# Designing a minibinder for a carrier domain-containing protein

The target is a carrier domain-containing protein from Gammaproteobacteria.

Target sequence: MWCNHVIIKINHREEFMDTLIELLTNTFGIDESEINRYKTLEDMGLDSICIVELQVEIERKFSKKDGSLTLINTDTLDNILMKLDDI

Starting binder sequence: LREQVAKIPSMNQEELLQLLYLLAAEVYRMIDEGASIAEAEDMYSIIEDAVRKVEKKRKKANKDDKKFDKRLIKVLKKLLRALEEAIEEIESQ

Predicted starting complex, target first:
Amino acid sequence: MWCNHVIIKINHREEFMDTLIELLTNTFGIDESEINRYKTLEDMGLDSICIVELQVEIERKFSKKDGSLTLINTDTLDNILMKLDDI
Amino acid sequence: LREQVAKIPSMNQEELLQLLYLLAAEVYRMIDEGASIAEAEDMYSIIEDAVRKVEKKRKKANKDDKKFDKRLIKVLKKLLRALEEAIEEIESQ
């Protein structure tokens, strides 16, 4: 149980990060070289409409309830991952 | 959703963002969970109406709202394409 729980957490984090990067590059056209954990969504060039699109895509990809995730323009990738862990 | 689309001419940007969320979430829920062709075509007509209303709103909008409305129309049209692809997939079965 203990080791299994830790392994599951590590896999989810890497899967979540890979999925987020893939969404940003494929759906929103952001160059992978411009993506790092210190940039906010606004810094990466996402406007309010893009952030709504991203929120919907993340809820879909991670099988989260509609409206459970709230993204703001100052969120970083780490902030998004923390929000996903909380819901 | 038809009632909310009807109110587009009086909506501000926050209200339009909320409506976009509802439309997008419902479209992708239908795609992921499956919908009848009738349900998908009904949603298509709702979003077509939304596009027409935002286009009409955009003609009278100030500079900042015109840019927002143009972006919104682009995303609504992406939803229409997603529905078209879903309908074609169902029909090809």

All structures and effects on binding described here come from computation rather than measurement.

## Binder helices 2 and 4

What does F68S/L72G, in helix 4, do to the starting binder?

Prediction: The modelled interaction gets much weaker. Binder F68 originally rests against target I49, with L72 grazing the same residue, and the mutant has no reliable placement. Serine and glycine probably strip away hydrophobic cover, and glycine may also loosen the helix. The starting design remains the incumbent.

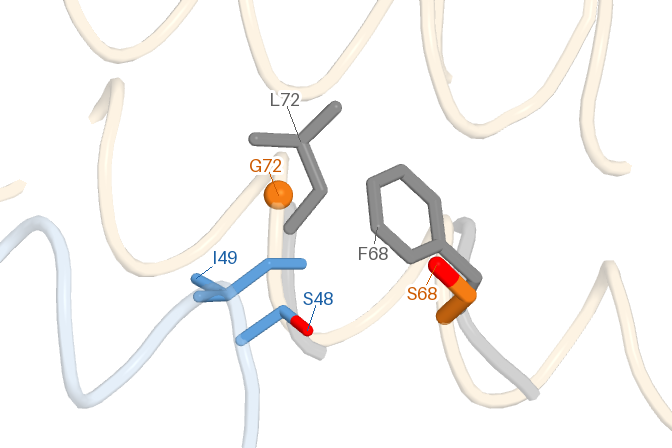
F68S/L72G near target S48 and I49, with old side chains in gray, new ones in orange and target residues in blue. Throughout, dashed lines are the polar contacts of just the one model drawn; the text counts only contacts that most of the models share.

How does K7A/Y28K/E41R/K63P compare with the incumbent?

Prediction: It is far less likely to bind, by the model, which cannot dock it with confidence. Of these binder residues, only Y28 in helix 2 has a steady partner, target R60. Lysine could repel that arginine, while proline could distort helix 4; the effects cannot be separated.

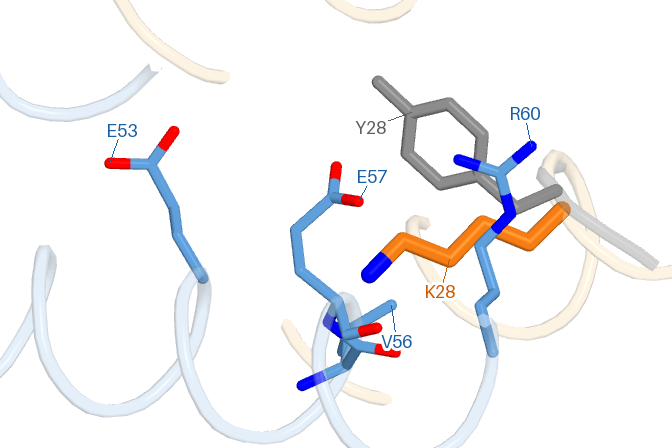
Y28K overlaid on the incumbent's pose, beside target E53, V56, E57 and R60.

What follows from A25V/D32N/R71A/V75E?

Prediction: These mutations are expected to reduce affinity greatly, and no dependable complex emerges. They remove the charges behind two salt bridges, binder D32 to target R60 and binder R71 to target D47. V75E also puts an acid where valine meets target I49 and E53, plausibly repelling the latter.

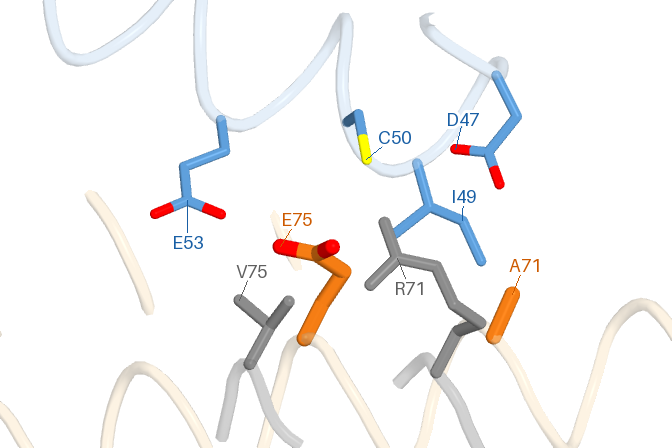
V75E and R71A with target D47, I49, C50 and E53.

What happens with V75A alone?

Prediction: The modelled interaction gets stronger, and this mutant becomes the incumbent. Valine in helix 4 presses against target I49 and E53, whereas alanine only brushes them. Since less contact is preferred here, the site may be crowded, or a larger nonpolar group may sit poorly beside the charged E53.

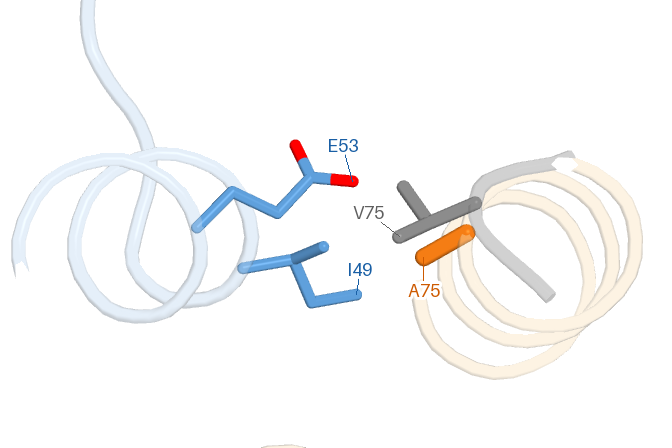
V75A opposite target I49 and E53.

## Around target I49, V52 and V56, and beyond

How does adding A24S/M43R affect binding?

Prediction: The pair is expected to enhance affinity, and both mutations are carried forward with V75A. Binder S24 in helix 2 lies against target V56 just as alanine does, and position 43 in helix 3 has no steady target contact in either form. Elsewhere, binder R29 gains a salt bridge to target D66. That may help, but the contacts do not reveal which mutation is responsible.

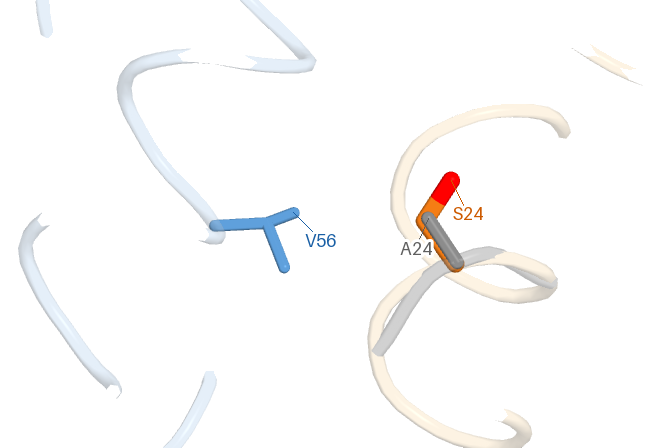
A24S beside target V56.

What is the effect of L20F/A25T/R71K/A75F?

Prediction: Binding becomes much less likely, by the model, so the incumbent stays. Binder F20 adds target E53 to leucine's contacts with I49 and V52, and binder T25 settles against target D66. Binder K71 keeps the salt bridge to target D47 but loses arginine's contact with I49, while binder F75 meets target I49, C50 and E53. Given the V75A result, bulk at 75 is a reasonable suspect, though it is not isolated here.

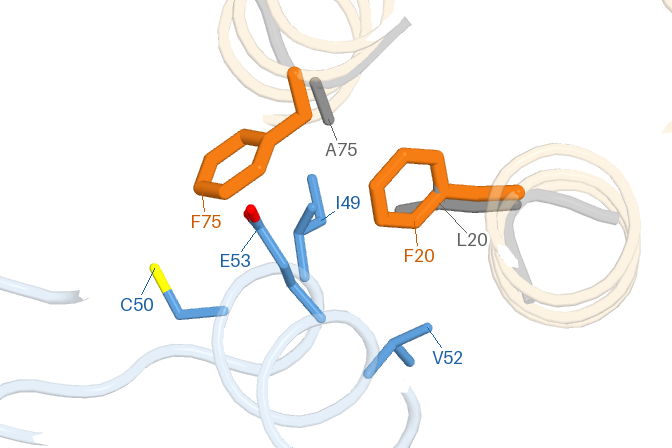
L20F and A75F among target I49, C50, V52 and E53.

How does the binder respond to E88A in helix 4?

Prediction: Expected affinity is essentially unchanged, and the mutation is not kept. Neither glutamate nor alanine makes a lasting contact with the target, which probably explains the indifference.

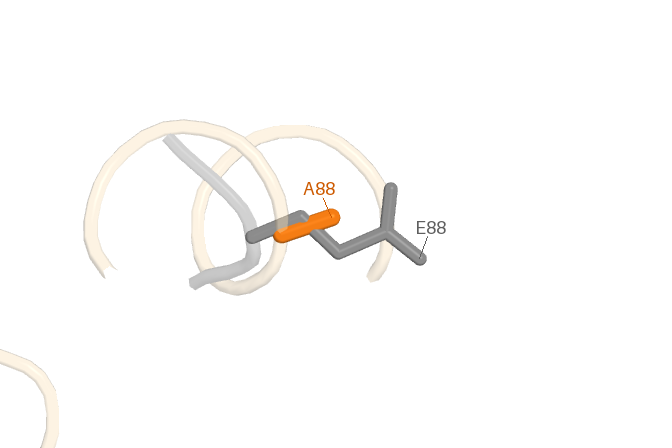
E88A, with no target residue near enough to be drawn.

Where does L20V/L72I stand against the incumbent?

Prediction: A large drop in affinity is expected. In the incumbent, binder L20 covers target I49 and V52, and binder L72 lightly touches I49; the mutant finds no convincing pose. Both replacements remain hydrophobic but branch close to the backbone, which may suit the helices and their packing less well. Valine also has a shorter reach.

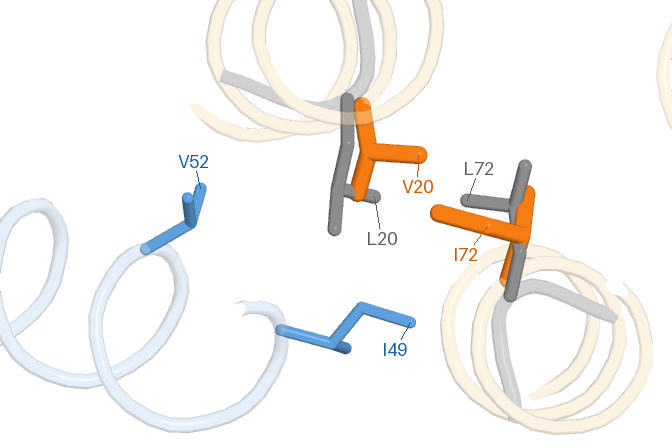
L20V/L72I superimposed on the incumbent's pose, near target I49 and V52.

What does the model make of L17I/R29W/D32E/R71S?

Prediction: The modelled interaction weakens sharply, leaving the binder's placement uncertain. R29W and R71S remove the binder charges that pair with target D66 and D47, a likely cost. L17I also reshapes a side chain lying on target S48, I49 and V52, and D32E lengthens the partner of target R60, so the cause may be shared.

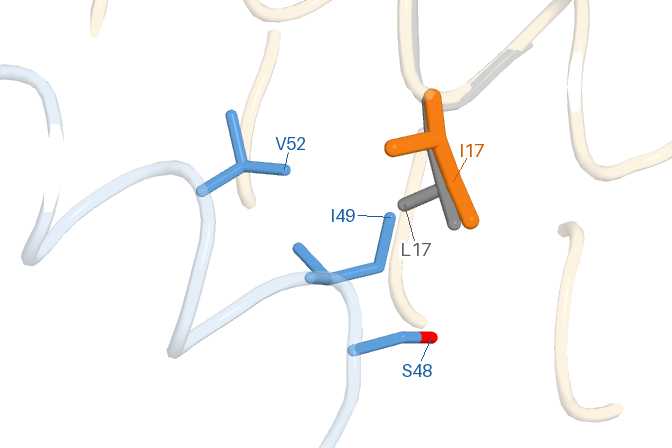
L17I beside target S48, I49 and V52.

How does L20N/A25L/D32E/R71S fare?

Prediction: This mutant is much less likely to bind, by the model, and has no trustworthy pose. Polar asparagine replaces the leucine facing hydrophobic target I49 and V52. Serine at binder position 71 cannot reproduce arginine's salt bridge to target D47 and is probably too short to reach I49. Either change could matter, as could the other two.

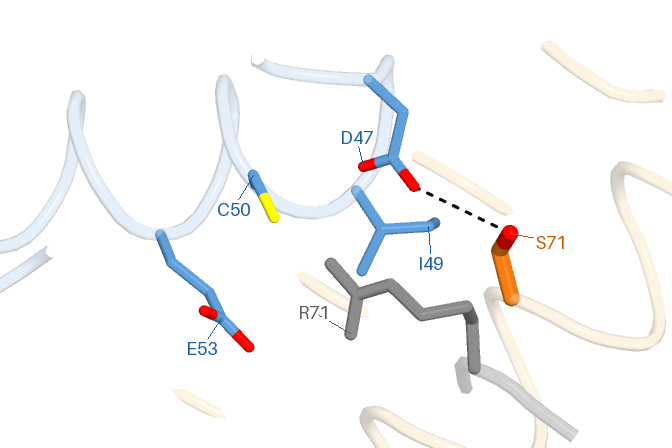
R71S with target D47, I49, C50 and E53.

Which way does S24I/R29K/R58K/A75V move affinity?

Prediction: It is expected to reduce affinity, and the incumbent holds. Binder I24 reaches target E53 as well as V56, and binder Y28 gains contact with target V56 and a hydrogen bond to E57. However, binder K29 loses the salt bridge to target D66, and valine at 75 again presses on target I49 and E53. Those two changes may outweigh the added contacts.

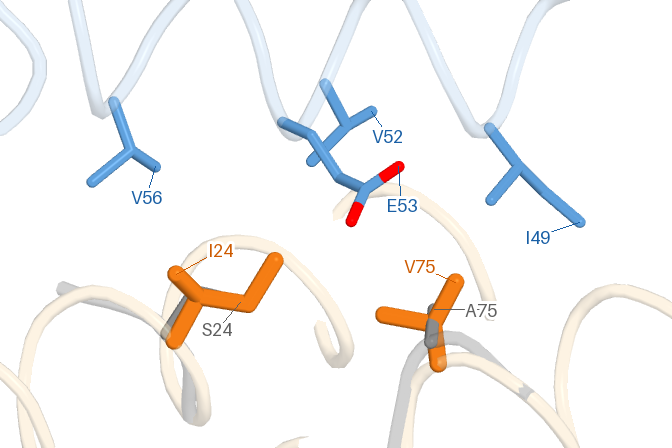
S24I and A75V facing target I49, V52, E53 and V56.

## Binder position 21

What does Y21F, in helix 2, do on its own?

Prediction: The modelled interaction gets weaker. Phenylalanine preserves the ring's contacts with target V52, Q55, V56, E59 and G67, but loses the hydrogen bonds to E59 and the G67 backbone. Because the mutation removes only a hydroxyl, those bonds very likely contribute. A new contact between binder R29 and target D66 does not make up the difference.

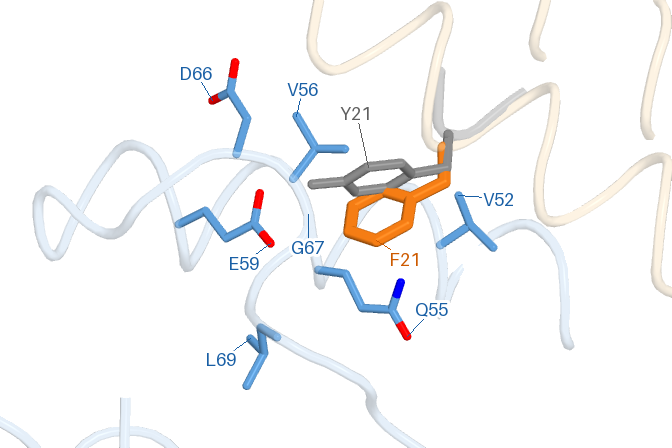
Y21F surrounded by target V52, Q55, V56, E59, D66, G67 and L69.

What about Y21D at the same position?

Prediction: Expected affinity falls steeply, and the incumbent keeps its tyrosine. The model can no longer place the binder reliably. Aspartate lacks the ring and its reach, and would bring negative charge toward target E59. The contrast with Y21F suggests that the ring matters too, although repulsion could account for part of the loss.

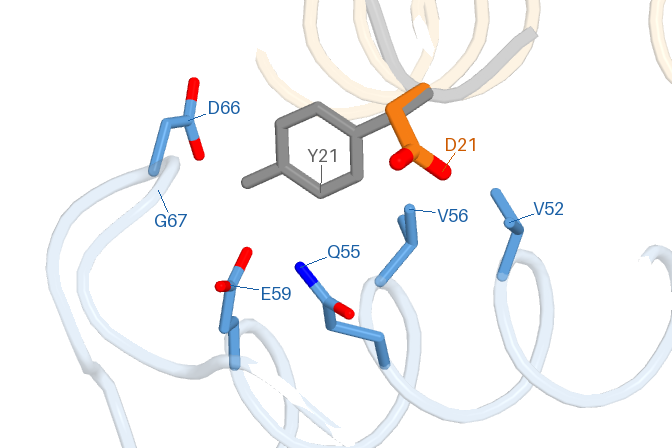
Y21D laid over the incumbent's pose, with target V52, Q55, V56, E59, D66 and G67.

## The helix 2 face and its neighbours

What results from L20F/E26S/I37V/E88A?

Prediction: The mutant is more likely to bind, by the model, and all four mutations enter the incumbent. Binder F20 spans target I49, V52 and E53, whereas leucine reaches only the first two. Around it, binder L72 now rests on target I49, binder R71 adds a salt bridge to target E53, and binder R29 hydrogen-bonds to the backbone of target K64. Binder L17 and S24 lose their packing against target V52 and V56, respectively.

As the only mutation in steady contact with the target, L20F is a plausible contributor, but it is never tested alone. Its presence in the much weaker predicted binder containing A75F suggests that its value depends on its neighbours.

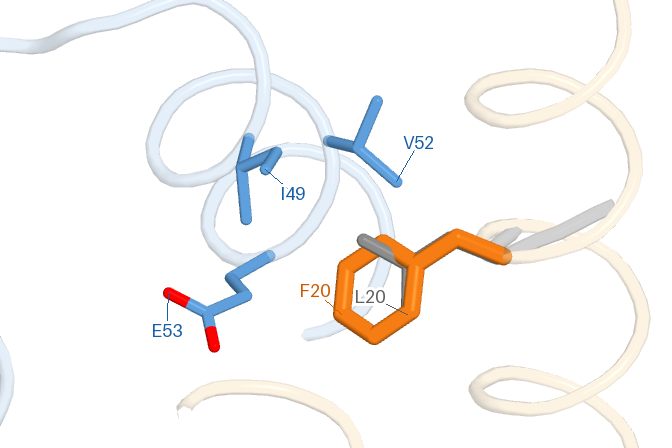
L20F against target I49, V52 and E53.

How does Y21V/Y28Q/R29K/R71K compare with this incumbent?

Prediction: It is expected to reduce affinity severely, and no clear binding arrangement emerges. Valine cannot supply the ring or hydrogen bonds of binder Y21, and glutamine replaces the ring lying against target R60. The lysines keep their positive charge but may not match the arginines' multiple contacts: binder R29 with target K64 and D66, and binder R71 with target D47, I49 and E53.

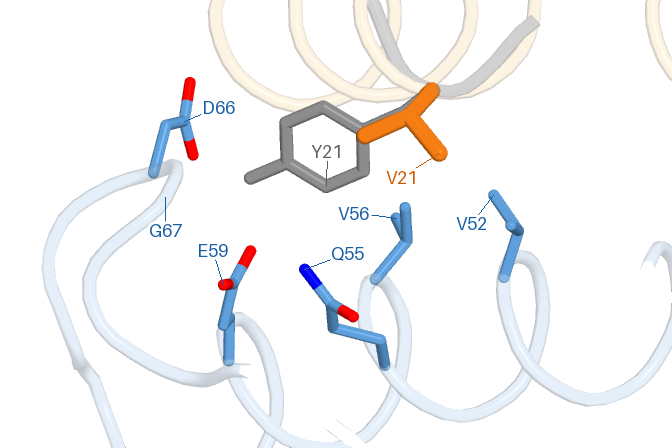
Y21V placed on the incumbent's pose, near target V52, Q55, V56, E59, D66 and G67.

What is the outcome of F20L/S24R/D69N/A75V?

Prediction: The modelled interaction becomes far weaker, and the incumbent is retained. Binder R24 forms salt bridges with target E53 and E57, but binder R71 loses its own bridge to E53, perhaps through competition. Binder L20 touches only target V52, binder L72 no longer packs against target I49, and the valine disfavored earlier returns at 75. New salt bridges apparently cannot offset these combined changes.

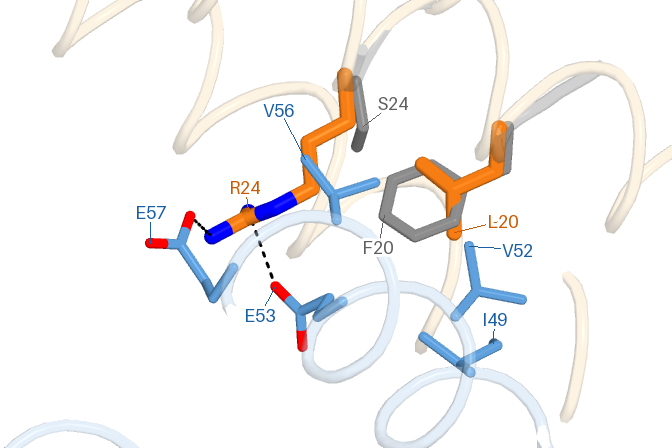
F20L and S24R with target I49, V52, E53, V56 and E57.

## The whole interface

The best design overall carries L20F/A24S/E26S/I37V/M43R/V75A/E88A. Its interface is modelled with confidence, and it is predicted to bind far better than the starting design.

Final binder sequence: LREQVAKIPSMNQEELLQLFYLLSASVYRMIDEGASVAEAEDRYSIIEDAVRKVEKKRKKANKDDKKFDKRLIKALKKLLRALEEAIAEIESQ

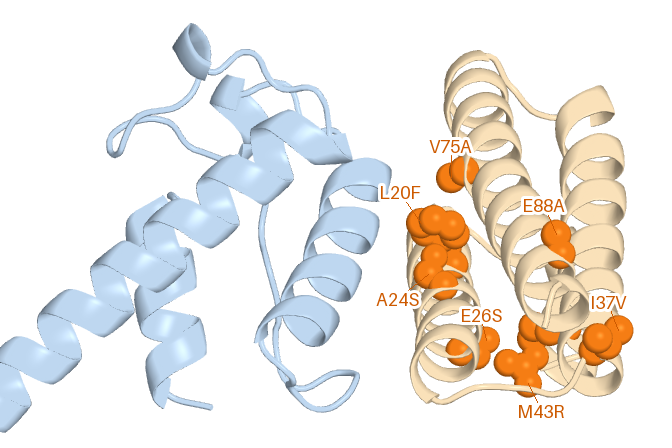
The final complex, with the target in pale blue, the binder in pale orange and side chains that differ from the start as orange spheres.

The predictions favor a binder that covers target I49 and V52 with hydrophobic side chains, here L17, F20, F68 and L72. The clearest preferences, supported by single mutations, are tyrosine at binder position 21, offering both a ring and a hydrogen-bonding hydroxyl, and alanine rather than valine at 75.

Around this core, the favored design matches charges: binder R29 with target D66, binder D32 with target R60, binder R71 with target D47 and E53, and binder K78 with target E53. Binder Y28 adds a ring against target R60. These roles rest on modelled contacts and combined mutations, so they are less certain, and K78 is never varied.

The predictions argue against losing the ring or hydroxyl at binder position 21 and against adding bulk at 75. More tentatively, they disfavor small or polar residues at 20, 68 and 72, large ones at 24, and replacement of the arginines at 29 and 71.